# Reading a minibinder against a Bacteroidales DUF2147 protein

## The two sequences and the site

The target is a DUF2147 domain-containing protein from a Bacteroidales bacterium; the binder is an 81-residue helical minibinder.

Target sequence: MNRIYLIFLLLLPYFAYAQQNKADDIVGYYYNIDPFTGDASQIYIYKTNKNKYEGKVCWVDKEEKKKFLNLVFLKDLEFNNGKNEWQNGVVKYPGKNGTYAMTMKFESETRLKVRGYWGVALLGKTVYWHKEKEKRN

Starting binder sequence: DEEELRKAFAENPEPVGELVFEILMRLEDDPNTPEEIRAILEQIKNSTDDKEAIRLLAKLARAVRRQIAKGGLSASVVFPQ

Where does the binder sit? On the target's strands it meets Tyr100, Arg115, Gly116, Tyr117, Trp118, Gly124 and Lys125; on the loops, Lys96 to Thr99, Gly119, Val120, Leu122 and Leu123. This is a largely greasy and aromatic surface with positive charges at its edges.

What does the starting binder place there? Helix 2 does most of the work. Its Phe21 lies across the strands, Leu24 and Met25 cover Trp118, and Glu18, Glu22 and Asp29 pair with target lysines. Helix 3 adds Leu41, Ile44 and Lys45 around Trp118. Phe9 of helix 1 and Leu57 of helix 4 rest on Leu123.

How are effects judged? Structures and outcomes alike are calculated by computer; nothing here has been measured. Each step changes the working design, which is replaced only when a variant is predicted to bind better.

## Glutamate 18 to lysine, glutamate 22 to aspartate, aspartate 29 to tyrosine

Do these three helix 2 mutations, made together, undermine what the working design, here the starting binder, already does well against the target?

Yes, predicted binding is worse, and none of them is kept. Glu18 and Asp29 form salt bridges with the target's Lys125 and Lys96. Lys18 and Tyr29 still touch those lysines but lose both salt bridges, while Asp22 keeps its own with Lys125. Lost charge pairing probably contributes, though the three mutations are not separated.

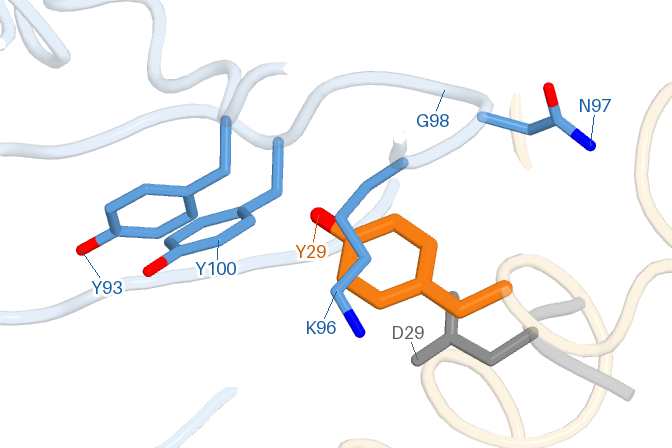
Aspartate 29 to tyrosine, with the old side chain in gray, the new one in orange and target residues including Lys96, Asn97 and Tyr100 in blue. Only one of the repeated predictions is pictured each time, with dashes for its possible hydrogen bonds; the text follows the consensus of the predictions, so the two can differ.

## Phenylalanine 21 to isoleucine, glutamate 22 to aspartate, isoleucine 44 to leucine

I would like to ask, if you don't mind, whether this trio is bad news for the binding of the binder.

Yes, very bad news: predicted binding falls far below the working design, which stays unchanged. Phe21, on helix 2, touches seven target residues, from Tyr100 to Lys125; Glu22 pairs with Lys125, and Ile44 on helix 3 rests on Trp118. The model finds no trustworthy placement for the variant, so its new contacts can't be read. Isoleucine lacks phenylalanine's aromatic ring, a likely handicap at position 21, but the blame can't be divided.

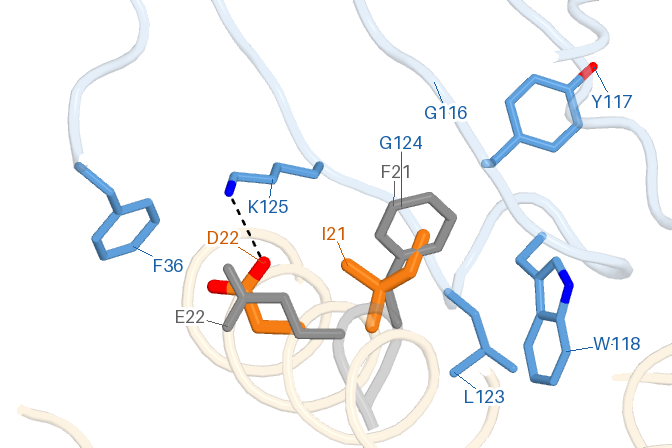
Phenylalanine 21 to isoleucine and glutamate 22 to aspartate, with target residues including Tyr117, Trp118, Leu123 and Lys125.

## Glutamate 18 to aspartate, leucine 24 to methionine, methionine 25 to isoleucine

True or false: the variant carrying these three helix 2 mutations would outperform the working design in binding the target.

False; it is predicted to underperform by a wide margin, and the working design stands. Before the change, Glu18 pairs with Lys125, Leu24 covers Trp118, and Met25 touches Tyr100 and Trp118. Afterward the binder's position is too uncertain to interpret. Aspartate keeps the negative charge but is shorter, which may weaken its reach toward Lys125. Nothing here shows which mutation matters most.

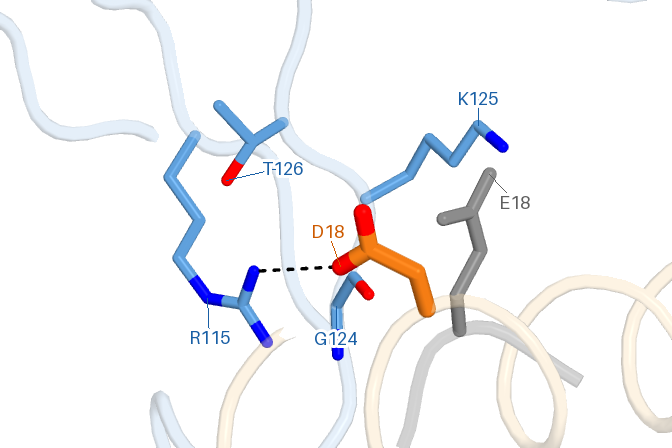
Glutamate 18 to aspartate, near the target's Arg115, Gly124, Lys125 and Thr126.

## Methionine 25 to valine

True or false: relative to the working design, methionine 25 to valine would favor binding to the target.

False; predicted binding is about the same, so methionine stays. On helix 2, Met25 touches Tyr100 and Trp118, whereas Val25 touches only Trp118. Valine is smaller, which fits the narrower contact, yet it remains greasy, and that may be why little is lost.

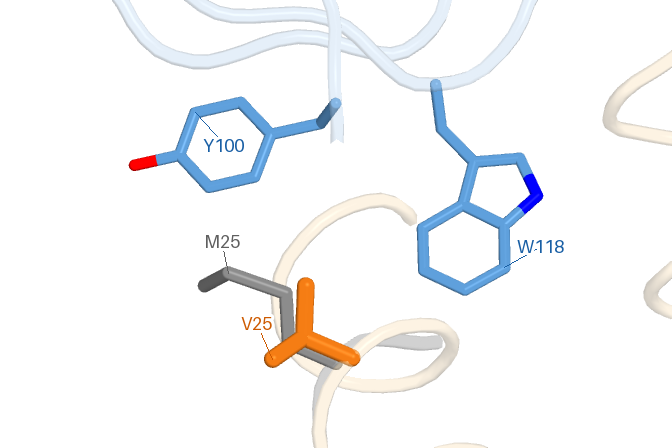
Methionine 25 to valine, beside the target's Tyr100 and Trp118.

## Glutamate 22 to phenylalanine

Does glutamate 22 to phenylalanine undermine what the working design already does well against the target?

No, it builds on it: predicted binding improves, and Phe22 joins the working design. Glu22, on helix 2, forms a salt bridge with Lys125. Phe22 gives that up and instead lies against Phe36 and Lys125 of the target. Glu18 still pairs with Lys125, so the lysine keeps an acidic partner. The larger greasy surface probably repays the lost charge pair. Other contacts shift too: Glu14 gains a salt bridge with Arg115, while Met25 lets go of Trp118.

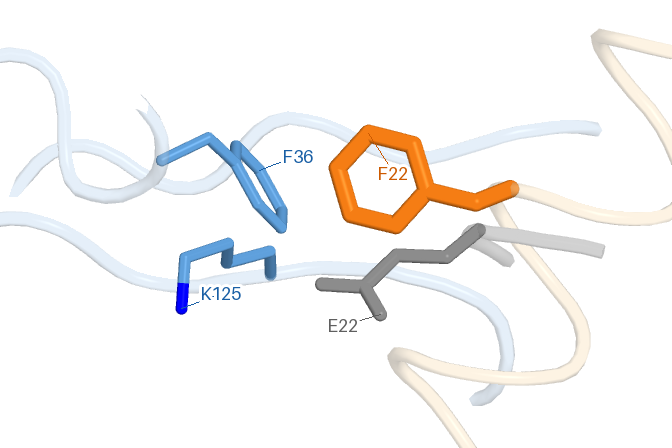
Glutamate 22 to phenylalanine, beside the target's Phe36 and Lys125.

## Glutamate 28 to asparagine, glutamate 42 to valine, serine 74 to proline

May I ask whether these three mutations, added to the Phe22 design, are bad news for the binding of the binder?

Neither good nor bad: the prediction is roughly level, and none is adopted. Glu28, near the end of helix 2, touches Gly98 and Trp118 and hydrogen-bonds to Trp118. Asn28 keeps only the packing against Trp118. Positions 42, on helix 3, and 74, in a loop, have no steady target contact before or after. Lys45 gains a hydrogen bond to Thr99, which may help offset the loss at 28.

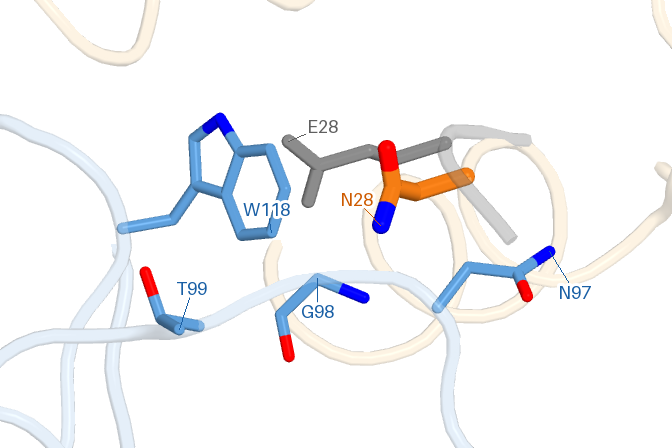
Glutamate 28 to asparagine, with the target's Asn97, Gly98, Thr99 and Trp118.

## Isoleucine 23 to threonine, glutamate 28 to asparagine, aspartate 50 to alanine

True or false: the variant with these three mutations would outperform the working design in binding the target.

False; the two are predicted to tie, and the working design is left alone. Asn28 again rests on Trp118, this time also hydrogen-bonding to Asn97. On helix 4, Asp50 packs against Leu122, while the smaller Ala50 makes only slight contact with Val120 and Leu122. Position 23 is on helix 2 but has no steady target contact in either version. Gains around Asn97 and losses around Leu122 may roughly cancel.

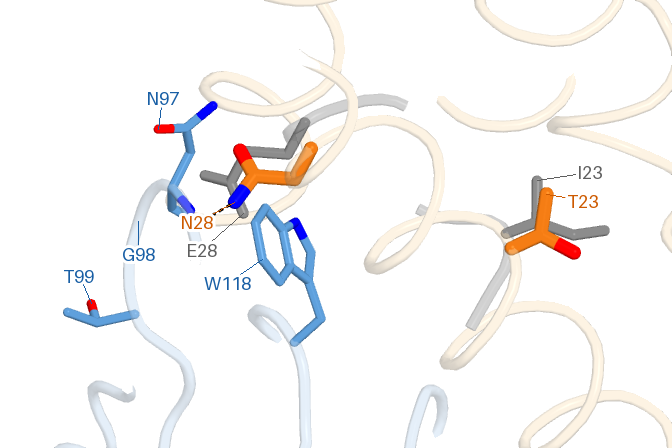
Glutamate 28 to asparagine and isoleucine 23 to threonine, with the target's Asn97, Gly98, Thr99 and Trp118.

## Serine 47 to alanine

True or false: compared with the working design, serine 47 to alanine would favor binding to the target.

False; predicted binding is essentially unaffected, and serine remains. Residue 47 sits in the loop between helices 3 and 4, where both serine and alanine just graze the target's Val120. The swap removes one small polar group from a spot with little contact, so a small effect is unsurprising.

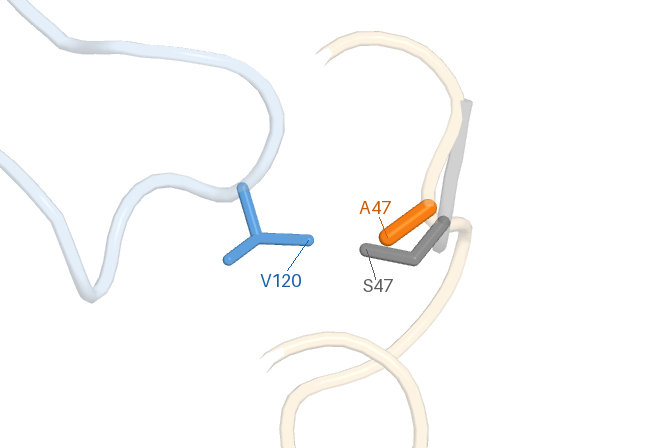
Serine 47 to alanine, near the target's Val120.

## Glycine 17 to leucine, leucine 41 to valine, lysine 45 to methionine

Do these three mutations, taken together, undermine what the working design already does well against the target?

Yes, severely, according to the prediction, and none is carried forward. Gly17, in helix 2, makes a backbone hydrogen bond with Gly124. On helix 3, Leu41 packs against Trp118, while Lys45 covers Trp118 and hydrogen-bonds to the backbone of Thr99. The variant has no reliable modelled placement. Methionine cannot replace lysine's charged, hydrogen-bonding end, one plausible cost among three untangled changes.

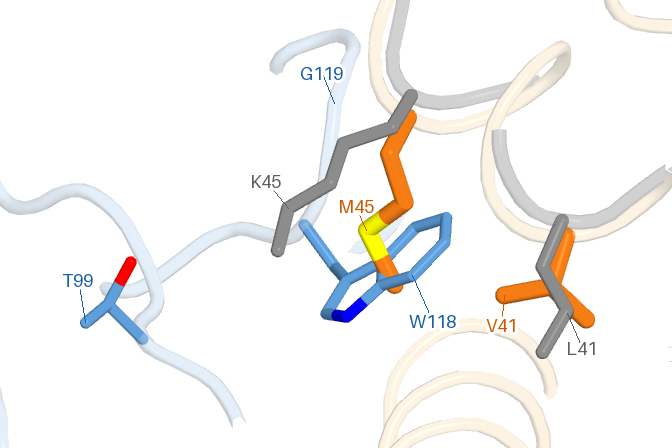
Lysine 45 to methionine and leucine 41 to valine, laid onto the earlier design's pose beside the target's Thr99, Trp118 and Gly119.

## Phenylalanine 21 to alanine

Would you mind my asking whether phenylalanine 21 to alanine is bad news for the binding of the binder?

It is very bad news: predicted binding drops far below the working design, so phenylalanine stays. Phe21 spans Tyr100, Gly116, Tyr117, Trp118, Leu123, Gly124 and Lys125. Ala21 retains only Leu123. Neighboring Phe22 also loses Phe36 and Lys125, and Leu57 loses Leu123. This single mutation isolates the position: removing the large aromatic side chain likely leaves much of the site uncovered.

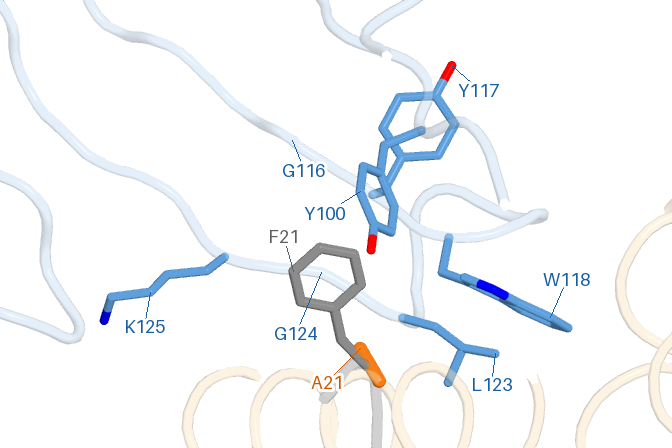
Phenylalanine 21 to alanine, with target residues including Tyr100, Tyr117, Trp118 and Leu123.

## Glutamate 14 to phenylalanine, phenylalanine 21 to valine, aspartate 29 to lysine

True or false: this triple variant would outperform the working design in binding the target.

False; it is predicted to do far worse, and nothing changes in the working design. All three positions are on helix 2. Glu14 pairs with Arg115, Phe21 covers the central strands, and Asp29 pairs with Lys96 and hydrogen-bonds to Asn97. No dependable pose emerges for the variant. Valine offers much less surface than phenylalanine, and Lys29 would bring positive charge toward a positive lysine; either could hurt, and their shares are unknown.

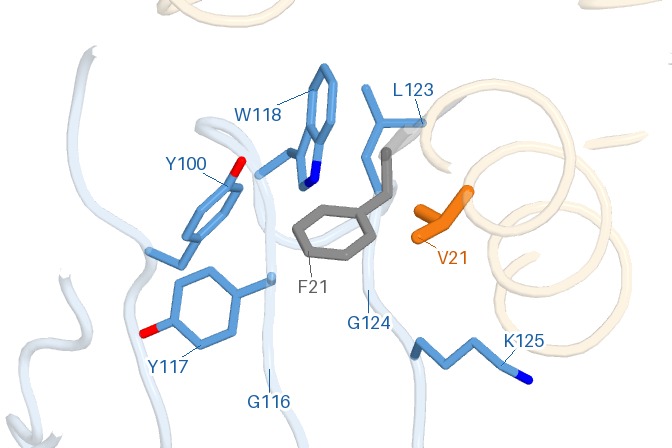
Phenylalanine 21 to valine, with target residues including Tyr100, Tyr117, Trp118 and Leu123.

## Phenylalanine 22 to glutamine, aspartate 49 to proline, leucine 57 to serine

True or false: relative to the working design, these three mutations would favor binding to the target.

False; they are predicted to disfavor it strongly, and all are dropped. Phe22 lies against Phe36 and Lys125, but Gln22 only skims Phe36. On helix 4, Leu57 packs on Leu123, and Ser57 hardly reaches it. Asp49, in the preceding loop, has a faint contact with Val120 that Pro49 loses. Swapping two greasy side chains for polar ones probably costs hydrophobic contact, though the step cannot rank them.

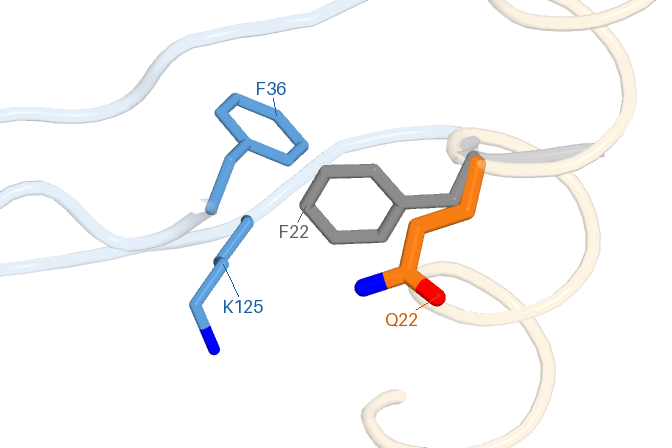
Phenylalanine 22 to glutamine, beside the target's Phe36 and Lys125.

## Aspartate 29 to glutamine, serine 47 to leucine, leucine 57 to methionine

Do these three mutations undermine what the working design already does well against the target?

Yes, the predicted loss is large, and the working design keeps its original residues. Gln29 still touches Lys96 but loses Asp29's salt bridge and its hydrogen bonds to Asn97. Leu47 grazes Val120 much as Ser47 does, and Met57 still packs on Leu123. Elsewhere, Gly17 loses its backbone bond with Gly124 and Ile54 loses Leu122. Glutamine's lack of charge is a likely contributor, not a proven cause.

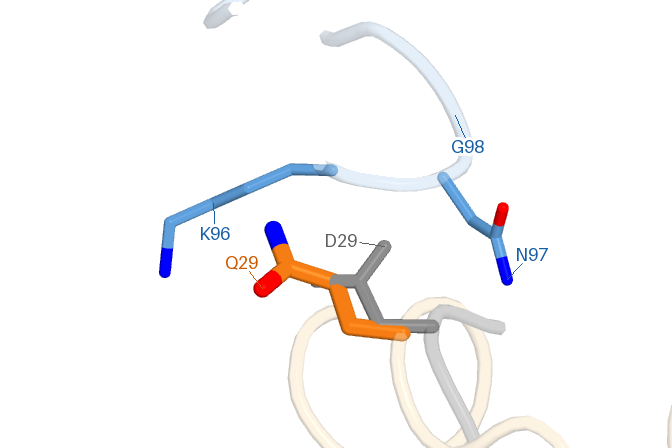
Aspartate 29 to glutamine, near the target's Lys96, Asn97 and Gly98.

## Methionine 25 to isoleucine, glutamate 28 to asparagine, serine 47 to alanine

I wonder, if you don't mind my asking, whether this combination is bad news for the binding of the binder.

No, it's good news: predicted binding improves, and all three mutations join Phe22 in the working design. Ile25 touches both Tyr100 and Trp118, where Met25 had held only Tyr100. Asn28 stays on Trp118 but gives up Gly98 and a hydrogen bond, and Ala47 still grazes Val120. Lys45 gains a hydrogen bond to Thr99. Against that, Gly17 and Glu18 lose backbone bonds with Gly124, and Asp29 loses its salt bridge. Better greasy cover of Trp118 may help, but the credit belongs to the set.

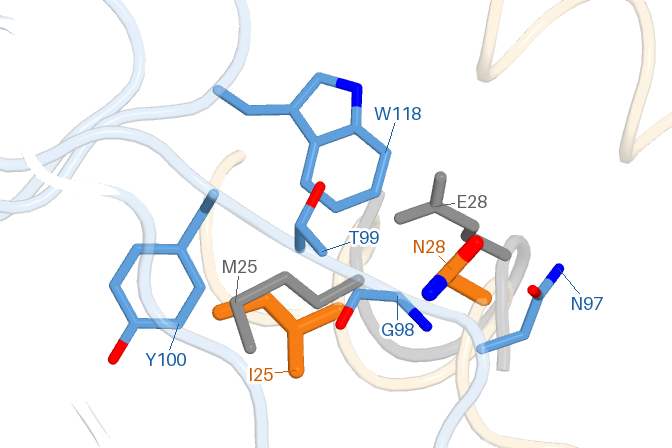
Glutamate 28 to asparagine and methionine 25 to isoleucine, with the target's Asn97, Gly98, Thr99, Tyr100 and Trp118.

## Isoleucine 37 to valine, alanine 61 to leucine, glutamine 67 to histidine

True or false: the variant with these three mutations would outperform the working design in binding the target.

False; a tie is predicted, and the mutations are not kept. Residue 37 on helix 3 and residues 61 and 67 on helix 4 have no steady target contact before or after. Elsewhere Ile25 gains Phe36, while Lys45 loses its bond to Thr99 and Leu57 loses Leu123. These shifts don't clearly explain the level result.

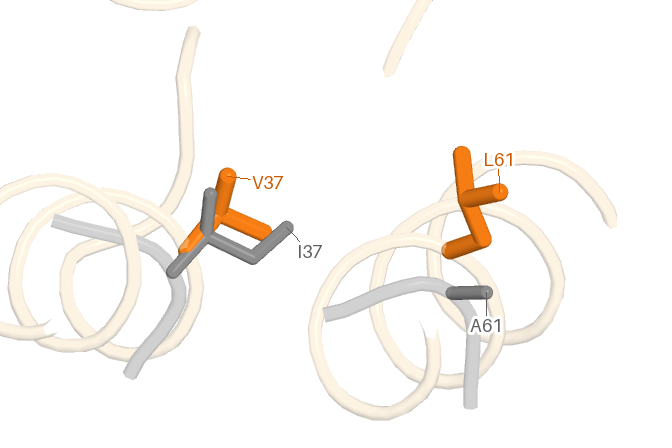
Isoleucine 37 to valine and alanine 61 to leucine, with no target residue close enough to be drawn.

## Leucine 24 to tyrosine, alanine 53 to methionine, leucine 57 to phenylalanine

True or false: set against the working design, these three mutations would favor binding to the target.

False; the prediction is strongly unfavorable, and the working design is unchanged. Leu24 on helix 2 covers Trp118; on helix 4, Ala53 meets Val120 and Leu57 meets Leu123. The variant's pose is not modelled with confidence. All three replacements are bulkier, so crowding is a reasonable suspicion, but no single culprit can be named.

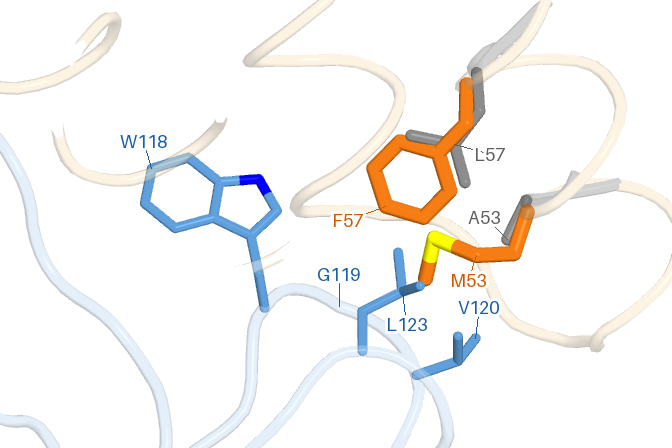
Alanine 53 to methionine and leucine 57 to phenylalanine, laid onto the earlier design's pose beside the target's Trp118, Gly119, Val120 and Leu123.

## Lysine 7 to arginine

Does lysine 7 to arginine undermine what the working design already does well against the target?

No, it keeps pace: predicted binding is about the same, and lysine remains. Residue 7, on helix 1, has no steady target contact with either side chain. The positive charge is also preserved, so there is little reason to expect a change.

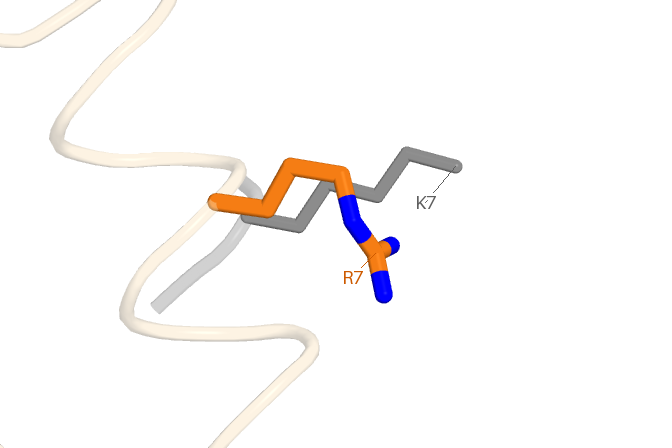
Lysine 7 to arginine, with no target residue close enough to be drawn.

## The best design

Which design comes out ahead? The one carrying Phe22, Ile25, Asn28 and Ala47, whose predicted binding is far better than the starting binder's.

Final binder sequence: DEEELRKAFAENPEPVGELVFFILIRLNDDPNTPEEIRAILEQIKNATDDKEAIRLLAKLARAVRRQIAKGGLSASVVFPQ

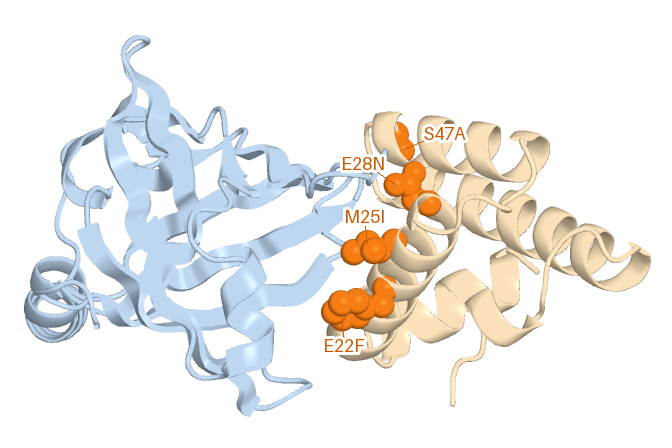
The whole final complex, with the target in pale blue, the binder in pale orange and the side chains that differ from the start as orange spheres.

## What this target wants from a binder

Which positions carry the interface? The predictions favor phenylalanine at 21 above all: alanine alone is very costly there, and isoleucine and valine appear only in failing sets. Position 22 favors phenylalanine over glutamate, as a single mutation shows.

What suits Trp118? Greasy side chains at 24, 25 and 44. Position 25 tolerates valine, and isoleucine belongs to one improving set and one failing set, so context matters. Asparagine at 28 is acceptable in company, but its own effect is unisolated.

What about charge? Glu18 beside Lys125 and Asp29 beside Lys96 look worth keeping, since replacements occur only in weaker variants. That evidence is shared with other mutations, and the best design does without the Asp29 salt bridge. Lys45, which bonds to Thr99, also merits caution.

And helix 4? Leucine at 57 is the safer choice against Leu123, and small Ala53 suits Val120, although neither position is tested alone.

What should be avoided? Shrinking Phe21, making position 22 polar, and placing positive charge beside the target's lysines. Mutations away from the contact surface, such as lysine 7 to arginine, are predicted to change little.